Nanobody design against a bacterial nucleoid-associated protein

Target sequence: MFNKLKQIKDLRNQAKTMQAQLAEIVVVGKGNGGKIMVTLDGNQVVQGVKVEEGQSTSEIENGFKNAMQDATKQLQREMAMKMKDLGGLEAFKEMLG

Starting nanobody (both chains are numbered sequentially): QVQLQESGGGLVQPGGSLRLSCAASGLTFFSSPVGWFRQAPGKEREFVAMILWRGVSPDYADSVKGRFTISRDNGKNTVYLQMDSLKPEDTAVYYCAAAPRLTPYYLDPSKWDSWGQGTQVTVSS

All structures and outcomes here are computed, and none has been tested by experiment.

Variant 1. G55F replaces a CDR2 glycine that grazes E78 on a target helix. The variant is expected to be a much weaker binder than the starting design. It has no reliable pose; the ring may not fit, or the loop may need glycine's backbone freedom.

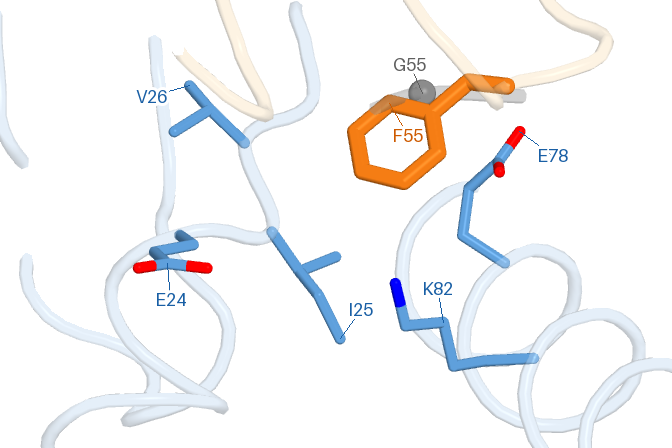
G55F near target V26 and E78, with the old side chain gray, the new one orange and target residues blue. Only one of the repeated predictions is pictured each time, with dashes for its possible hydrogen bonds; the discussion ignores those that don't recur across predictions.

Variant 2. G55K/L102I/P104T/Y106L changes the same glycine and three CDR3 residues that lie against the target's strands: L102 on V26 and V28, P104 on M37, T39, G48 and V49, and Y106 on V28 and M37. The set is predicted to be very harmful. No dependable pose emerges, and no single mutation can be blamed.

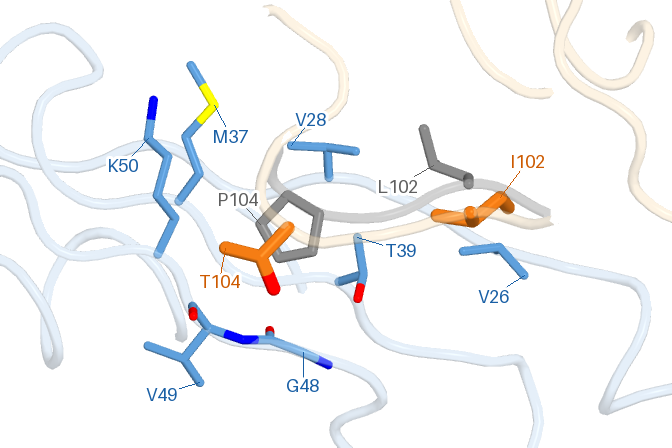
P104T and L102I overlaid on the earlier pose, near target V26, V28, M37 and T39.

Variant 3. V56T/S57I/P100E/W112Y alters two positions each in CDR2 and CDR3. V56 brushes target E78, and the rest have no persistent contact. A much weaker binder is expected. The model cannot place it confidently, and the sparse original contacts do not explain why.

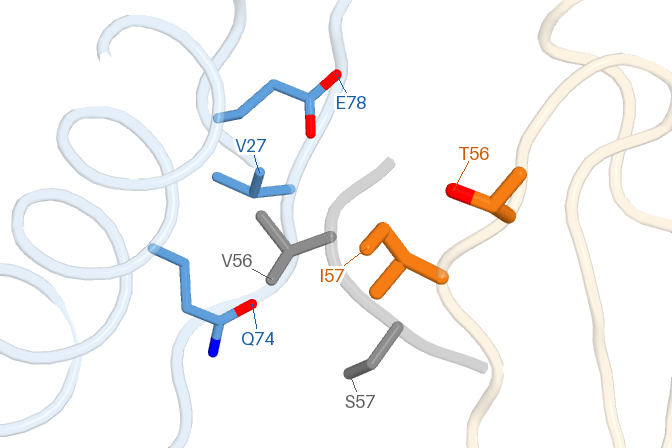
V56T and S57I overlaid on the earlier pose, near target Q74 and E78.

Variant 4. Y106W enlarges the CDR3 ring resting on target V28 and M37. This is predicted to be very harmful. The pose becomes uncertain, perhaps because the indole suits this spot less well than tyrosine's smaller ring.

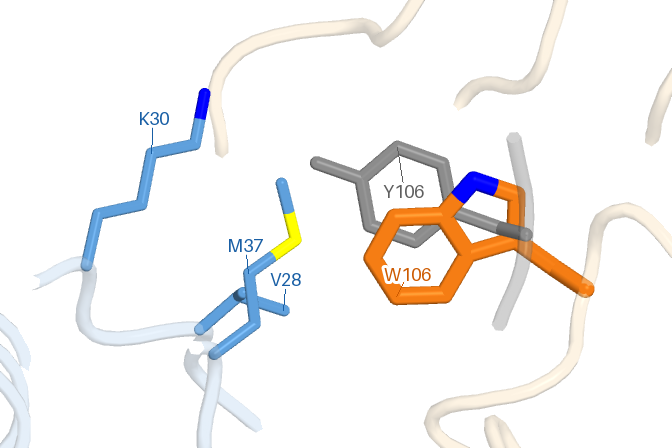
Y106W near target V28, K30 and M37.

Variant 5. P104W replaces the proline lying over target M37, T39, G48 and V49. The result is expected to be a weaker binder. With no trustworthy pose, crowding against the strands is only a plausible explanation.

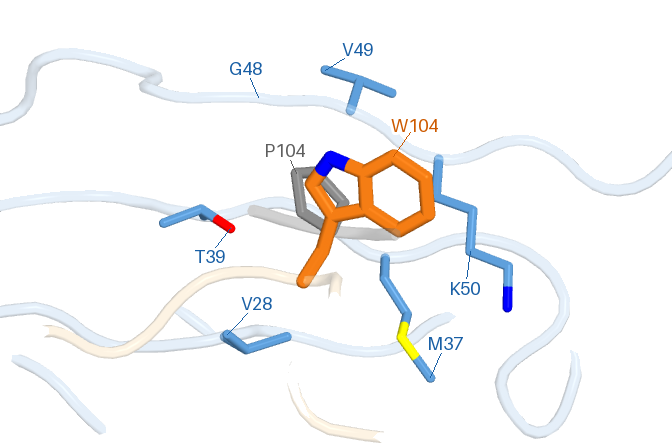
P104W near target M37, T39, G48 and V49.

Variant 6. L52I shifts the branch point of a CDR2 side chain that just reaches target V26. It is predicted to be harmless but brings no gain, and is not kept. Isoleucine makes the same marginal contact, which probably explains the tie.

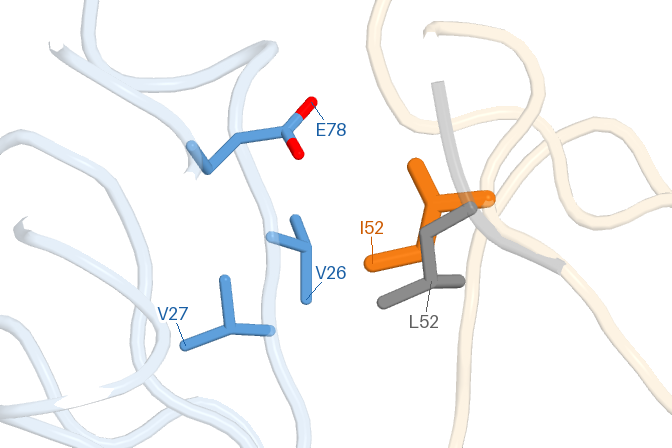
L52I near target V26, with the old binder overlaid on the new pose.

Variant 7. L102I, now alone, changes the leucine packed against target V26 and V28. Predicted binding is about the same, so the starting design remains the running best. Isoleucine covers both valines, and binder S31 gains contact with V26. This greasy patch apparently accepts either aliphatic shape.

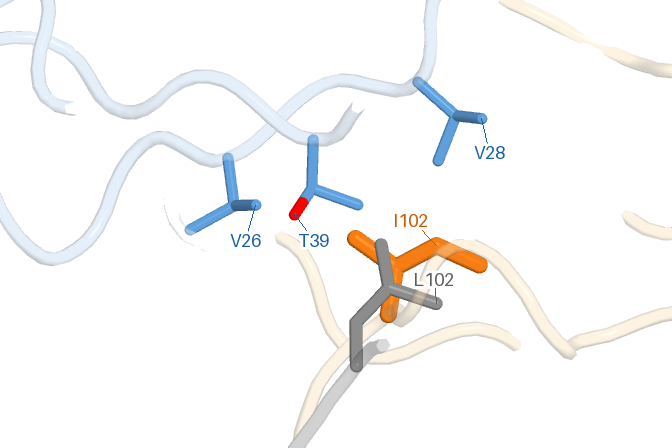
L102I near target V26 and V28.

Variant 8. L52Y/L102Y/Y105Q/L107M changes the two leucines by target V26, the tyrosine packed on target K50, and a CDR3 leucine skimming target M37 and K50. Together they are predicted to be very harmful. No reliable pose remains; two new rings might crowd V26, though neither is isolated.

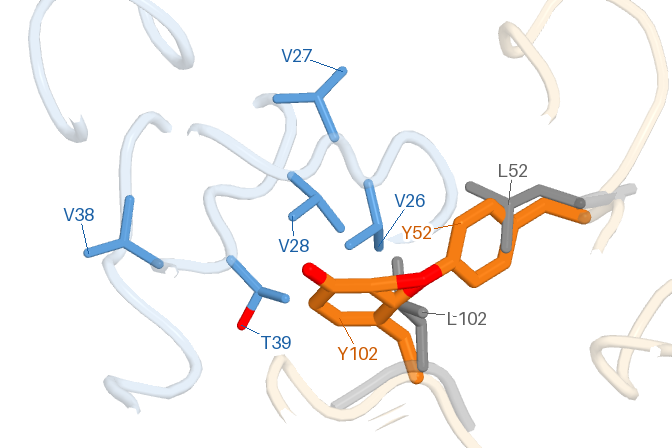
L102Y and L52Y overlaid on the earlier pose, near target V26, V27 and V28.

Variant 9. G55L puts an aliphatic side chain on the glycine beside target E78. It is expected to be a weaker binder, and its placement is uncertain. All three replacements at this position come with predicted losses, suggesting a need for glycine's size or flexibility.

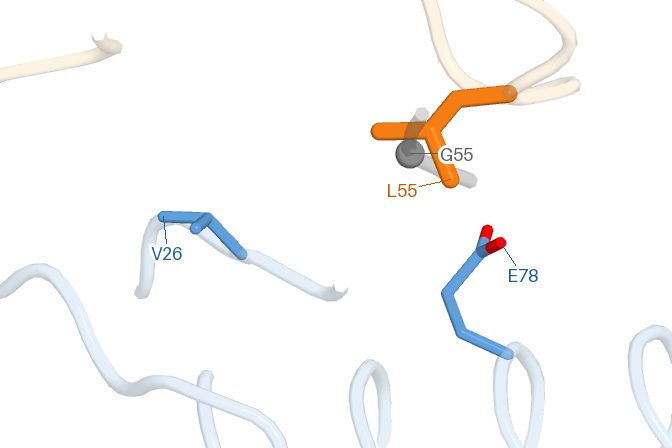
G55L near target V26 and E78.

Variant 10. L52M/V56T/R101S/P104W changes three residues in light contact with target V26, E78 and Q47, respectively, plus the proline on the strands. The variant is expected to be a much weaker binder and has no convincing pose. P104W, unfavorable alone, probably contributes.

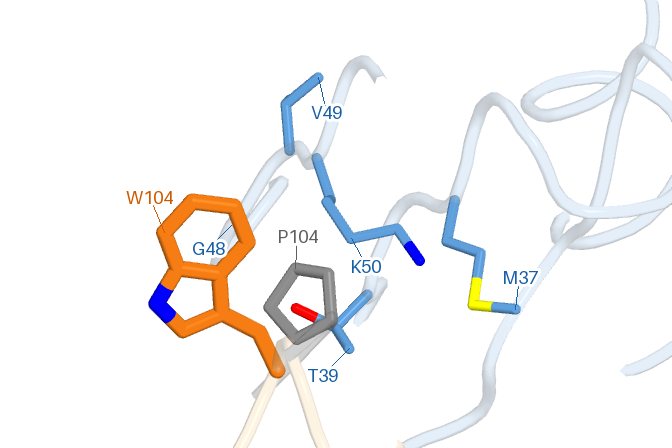
P104W overlaid on the earlier pose, near target M37, T39 and V49.

Variant 11. L107Q/W112Y alters two CDR3 residues: L107 skims target M37 and K50, while W112 has no lasting contact. The pair is predicted to be helpful and becomes the running best. Q107 only grazes M37, Y112 stays off the target, and binder S31 gains packing on target V26. These small shifts do not clearly explain the gain or assign it to either mutation.

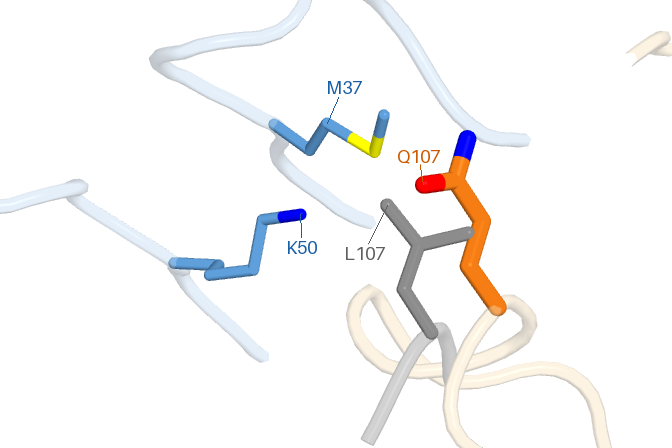
L107Q near target M37 and K50.

Variant 12. F29S/P58T/T103S/S110D spans all three CDRs, and only T103 touches the target, lightly, at T39. This variant is expected to be a stronger binder, and all four mutations carry forward. S29 now brushes target E24, S103 still grazes T39, and binder S57 loses a hydrogen bond to target Q74. The contacts offer little explanation; loop shape may matter.

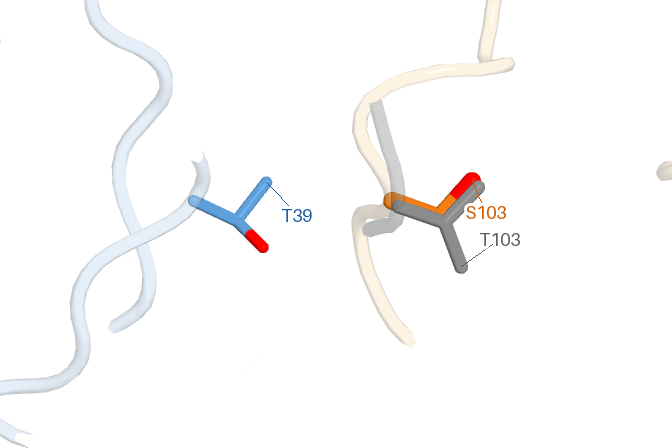
T103S near target T39.

Variant 13. P104E replaces the proline, which now rests on target M37, T39, G48, V49 and K50. The mutation is predicted to be helpful and joins the running best. E104 keeps most of that packing, hydrogen bonds to T39 through both side chain and backbone, and bonds to the backbone of V49. Binder F30 gains target I25, while binder Y106 leaves M37. Glutamate probably works because it is slimmer than tryptophan and offers polar groups that proline lacks.

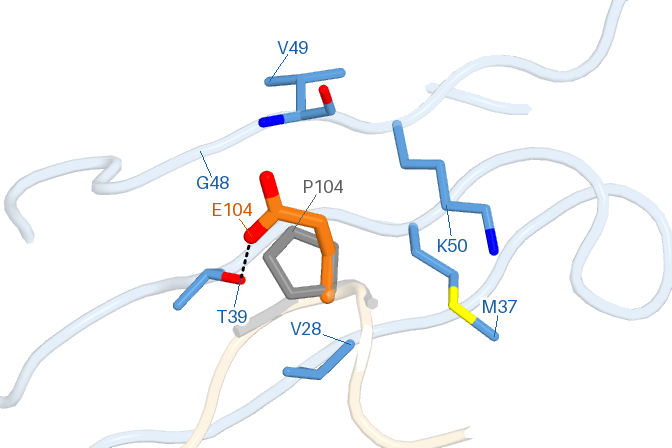
P104E near target M37, T39, V49 and K50.

Variant 14. S57Q lengthens a CDR2 serine that, in the running best, hydrogen bonds to target Q74 and E78. It is predicted to be neutral and is not adopted. Q57 keeps the backbone bond to E78, packs on Q74 and bonds to the backbone of target V28, while binder K65 nears the like-charged target K30. Gains and losses seem to cancel.

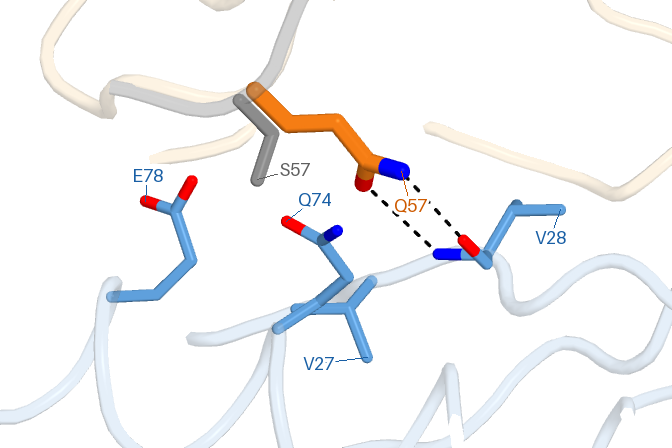
S57Q near target V28, Q74 and E78.

Variant 15. R54L/S57N changes that serine and a CDR2 arginine just touching target M81. A weaker binder is expected. L54 loses contact, N57 hydrogen bonds to target R77, E78 and the Q74 backbone, and binder K65 again approaches target K30. Losing the arginine may outweigh the new bonds, but the two mutations are not separated.

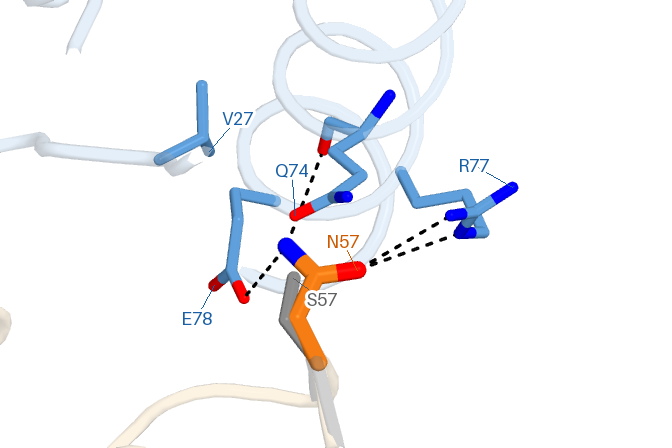
S57N near target Q74, R77 and E78.

Variant 16. F30D/L102Y replaces two hydrophobic anchors: F30 in CDR1 packs on target I25, E78, M81 and K82, and L102 on target V26, V27 and V28. The pair is predicted to be very harmful, and no credible pose is found. Aspartate could sacrifice packing and repel E78, while tyrosine could crowd the valines.

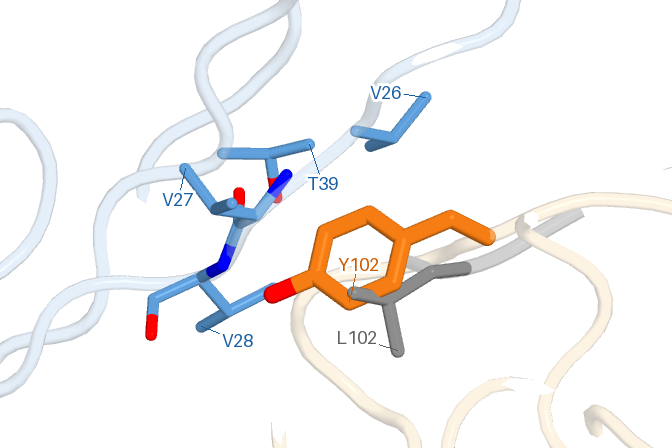
L102Y overlaid on the earlier pose, near target V26, V27 and V28.

Variant 17. F30R/S32N/V56D/E104P changes the F30 anchor, the noncontacting S32, the valine now packed on target R77 and M81, and the glutamate bonded to target T39 and V49. The variant is expected to be a much weaker binder. R30 forms a salt bridge with target E78 but sits near K82, and D56 brings its negative charge close to E78. Both lose their packing, P104 lacks glutamate's hydrogen bonds, and binder S57 lets go of E78. One salt bridge probably cannot repay these combined losses.

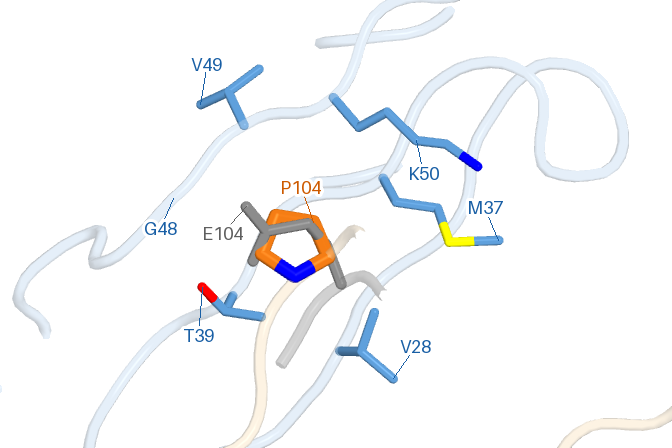
E104P near target M37, T39 and V49.

Variant 18. Y106W returns in the newer background, where the tyrosine packs only on target V28. It is again predicted to be very harmful. This time W106 has a pose, touching target V28, K30 and M37. The broader contact does not explain the loss, though the larger ring may strain the loop.

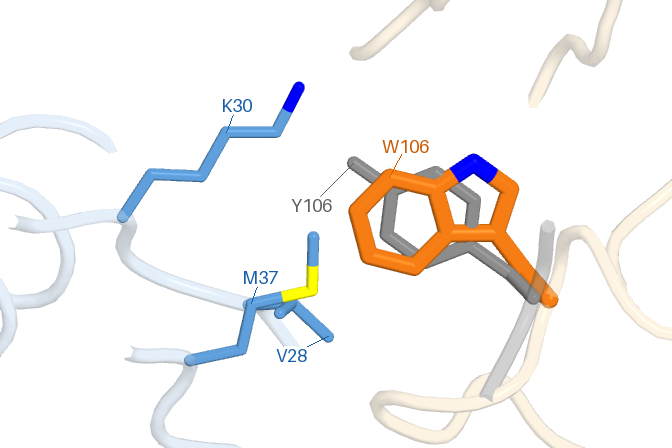
Y106W near target V28, K30 and M37.

The overall best is variant 13, carrying F29S/P58T/T103S/P104E/L107Q/S110D/W112Y. It has a confident modelled interface and is expected to be a much stronger binder than the starting design.

Final sequence: QVQLQESGGGLVQPGGSLRLSCAASGLTSFSSPVGWFRQAPGKEREFVAMILWRGVSTDYADSVKGRFTISRDNGKNTVYLQMDSLKPEDTAVYYCAAAPRLSEYYQDPDKYDSWGQGTQVTVSS

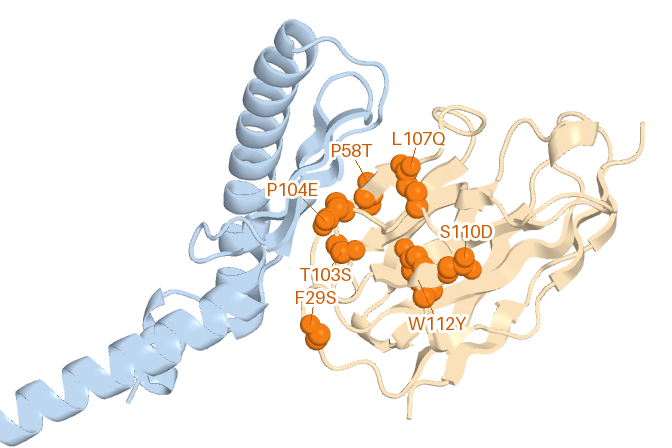
The final complex, with the target pale blue, the binder pale orange and side chains that differ from the start as orange spheres.

On the target's strands, the predictions favor a medium aliphatic side chain at binder position 102 against V26 to V28, and tyrosine at 106 against V28. At 104 they favor glutamate, which combines packing with hydrogen bonds to target T39 and V49. Binder Y105 on target K50 and the salt bridge from binder D59 to target K30 persist, though neither is tested alone.

Along the target's helices, the favored design packs binder F30 against I25, E78, M81 and K82, and binder V56 against R77 and M81. A polar residue at 57, serine or glutamine, hydrogen bonds to target E78. Binder S31 and R101 add bonds to the target backbone at E24 and V26, and at A23, respectively.

The predictions argue against replacing binder G55 with a large residue and against tryptophan at 104 or 106. On the less certain evidence of combined mutations, they also disfavor charges at binder positions 30 and 56 and tyrosine at 102.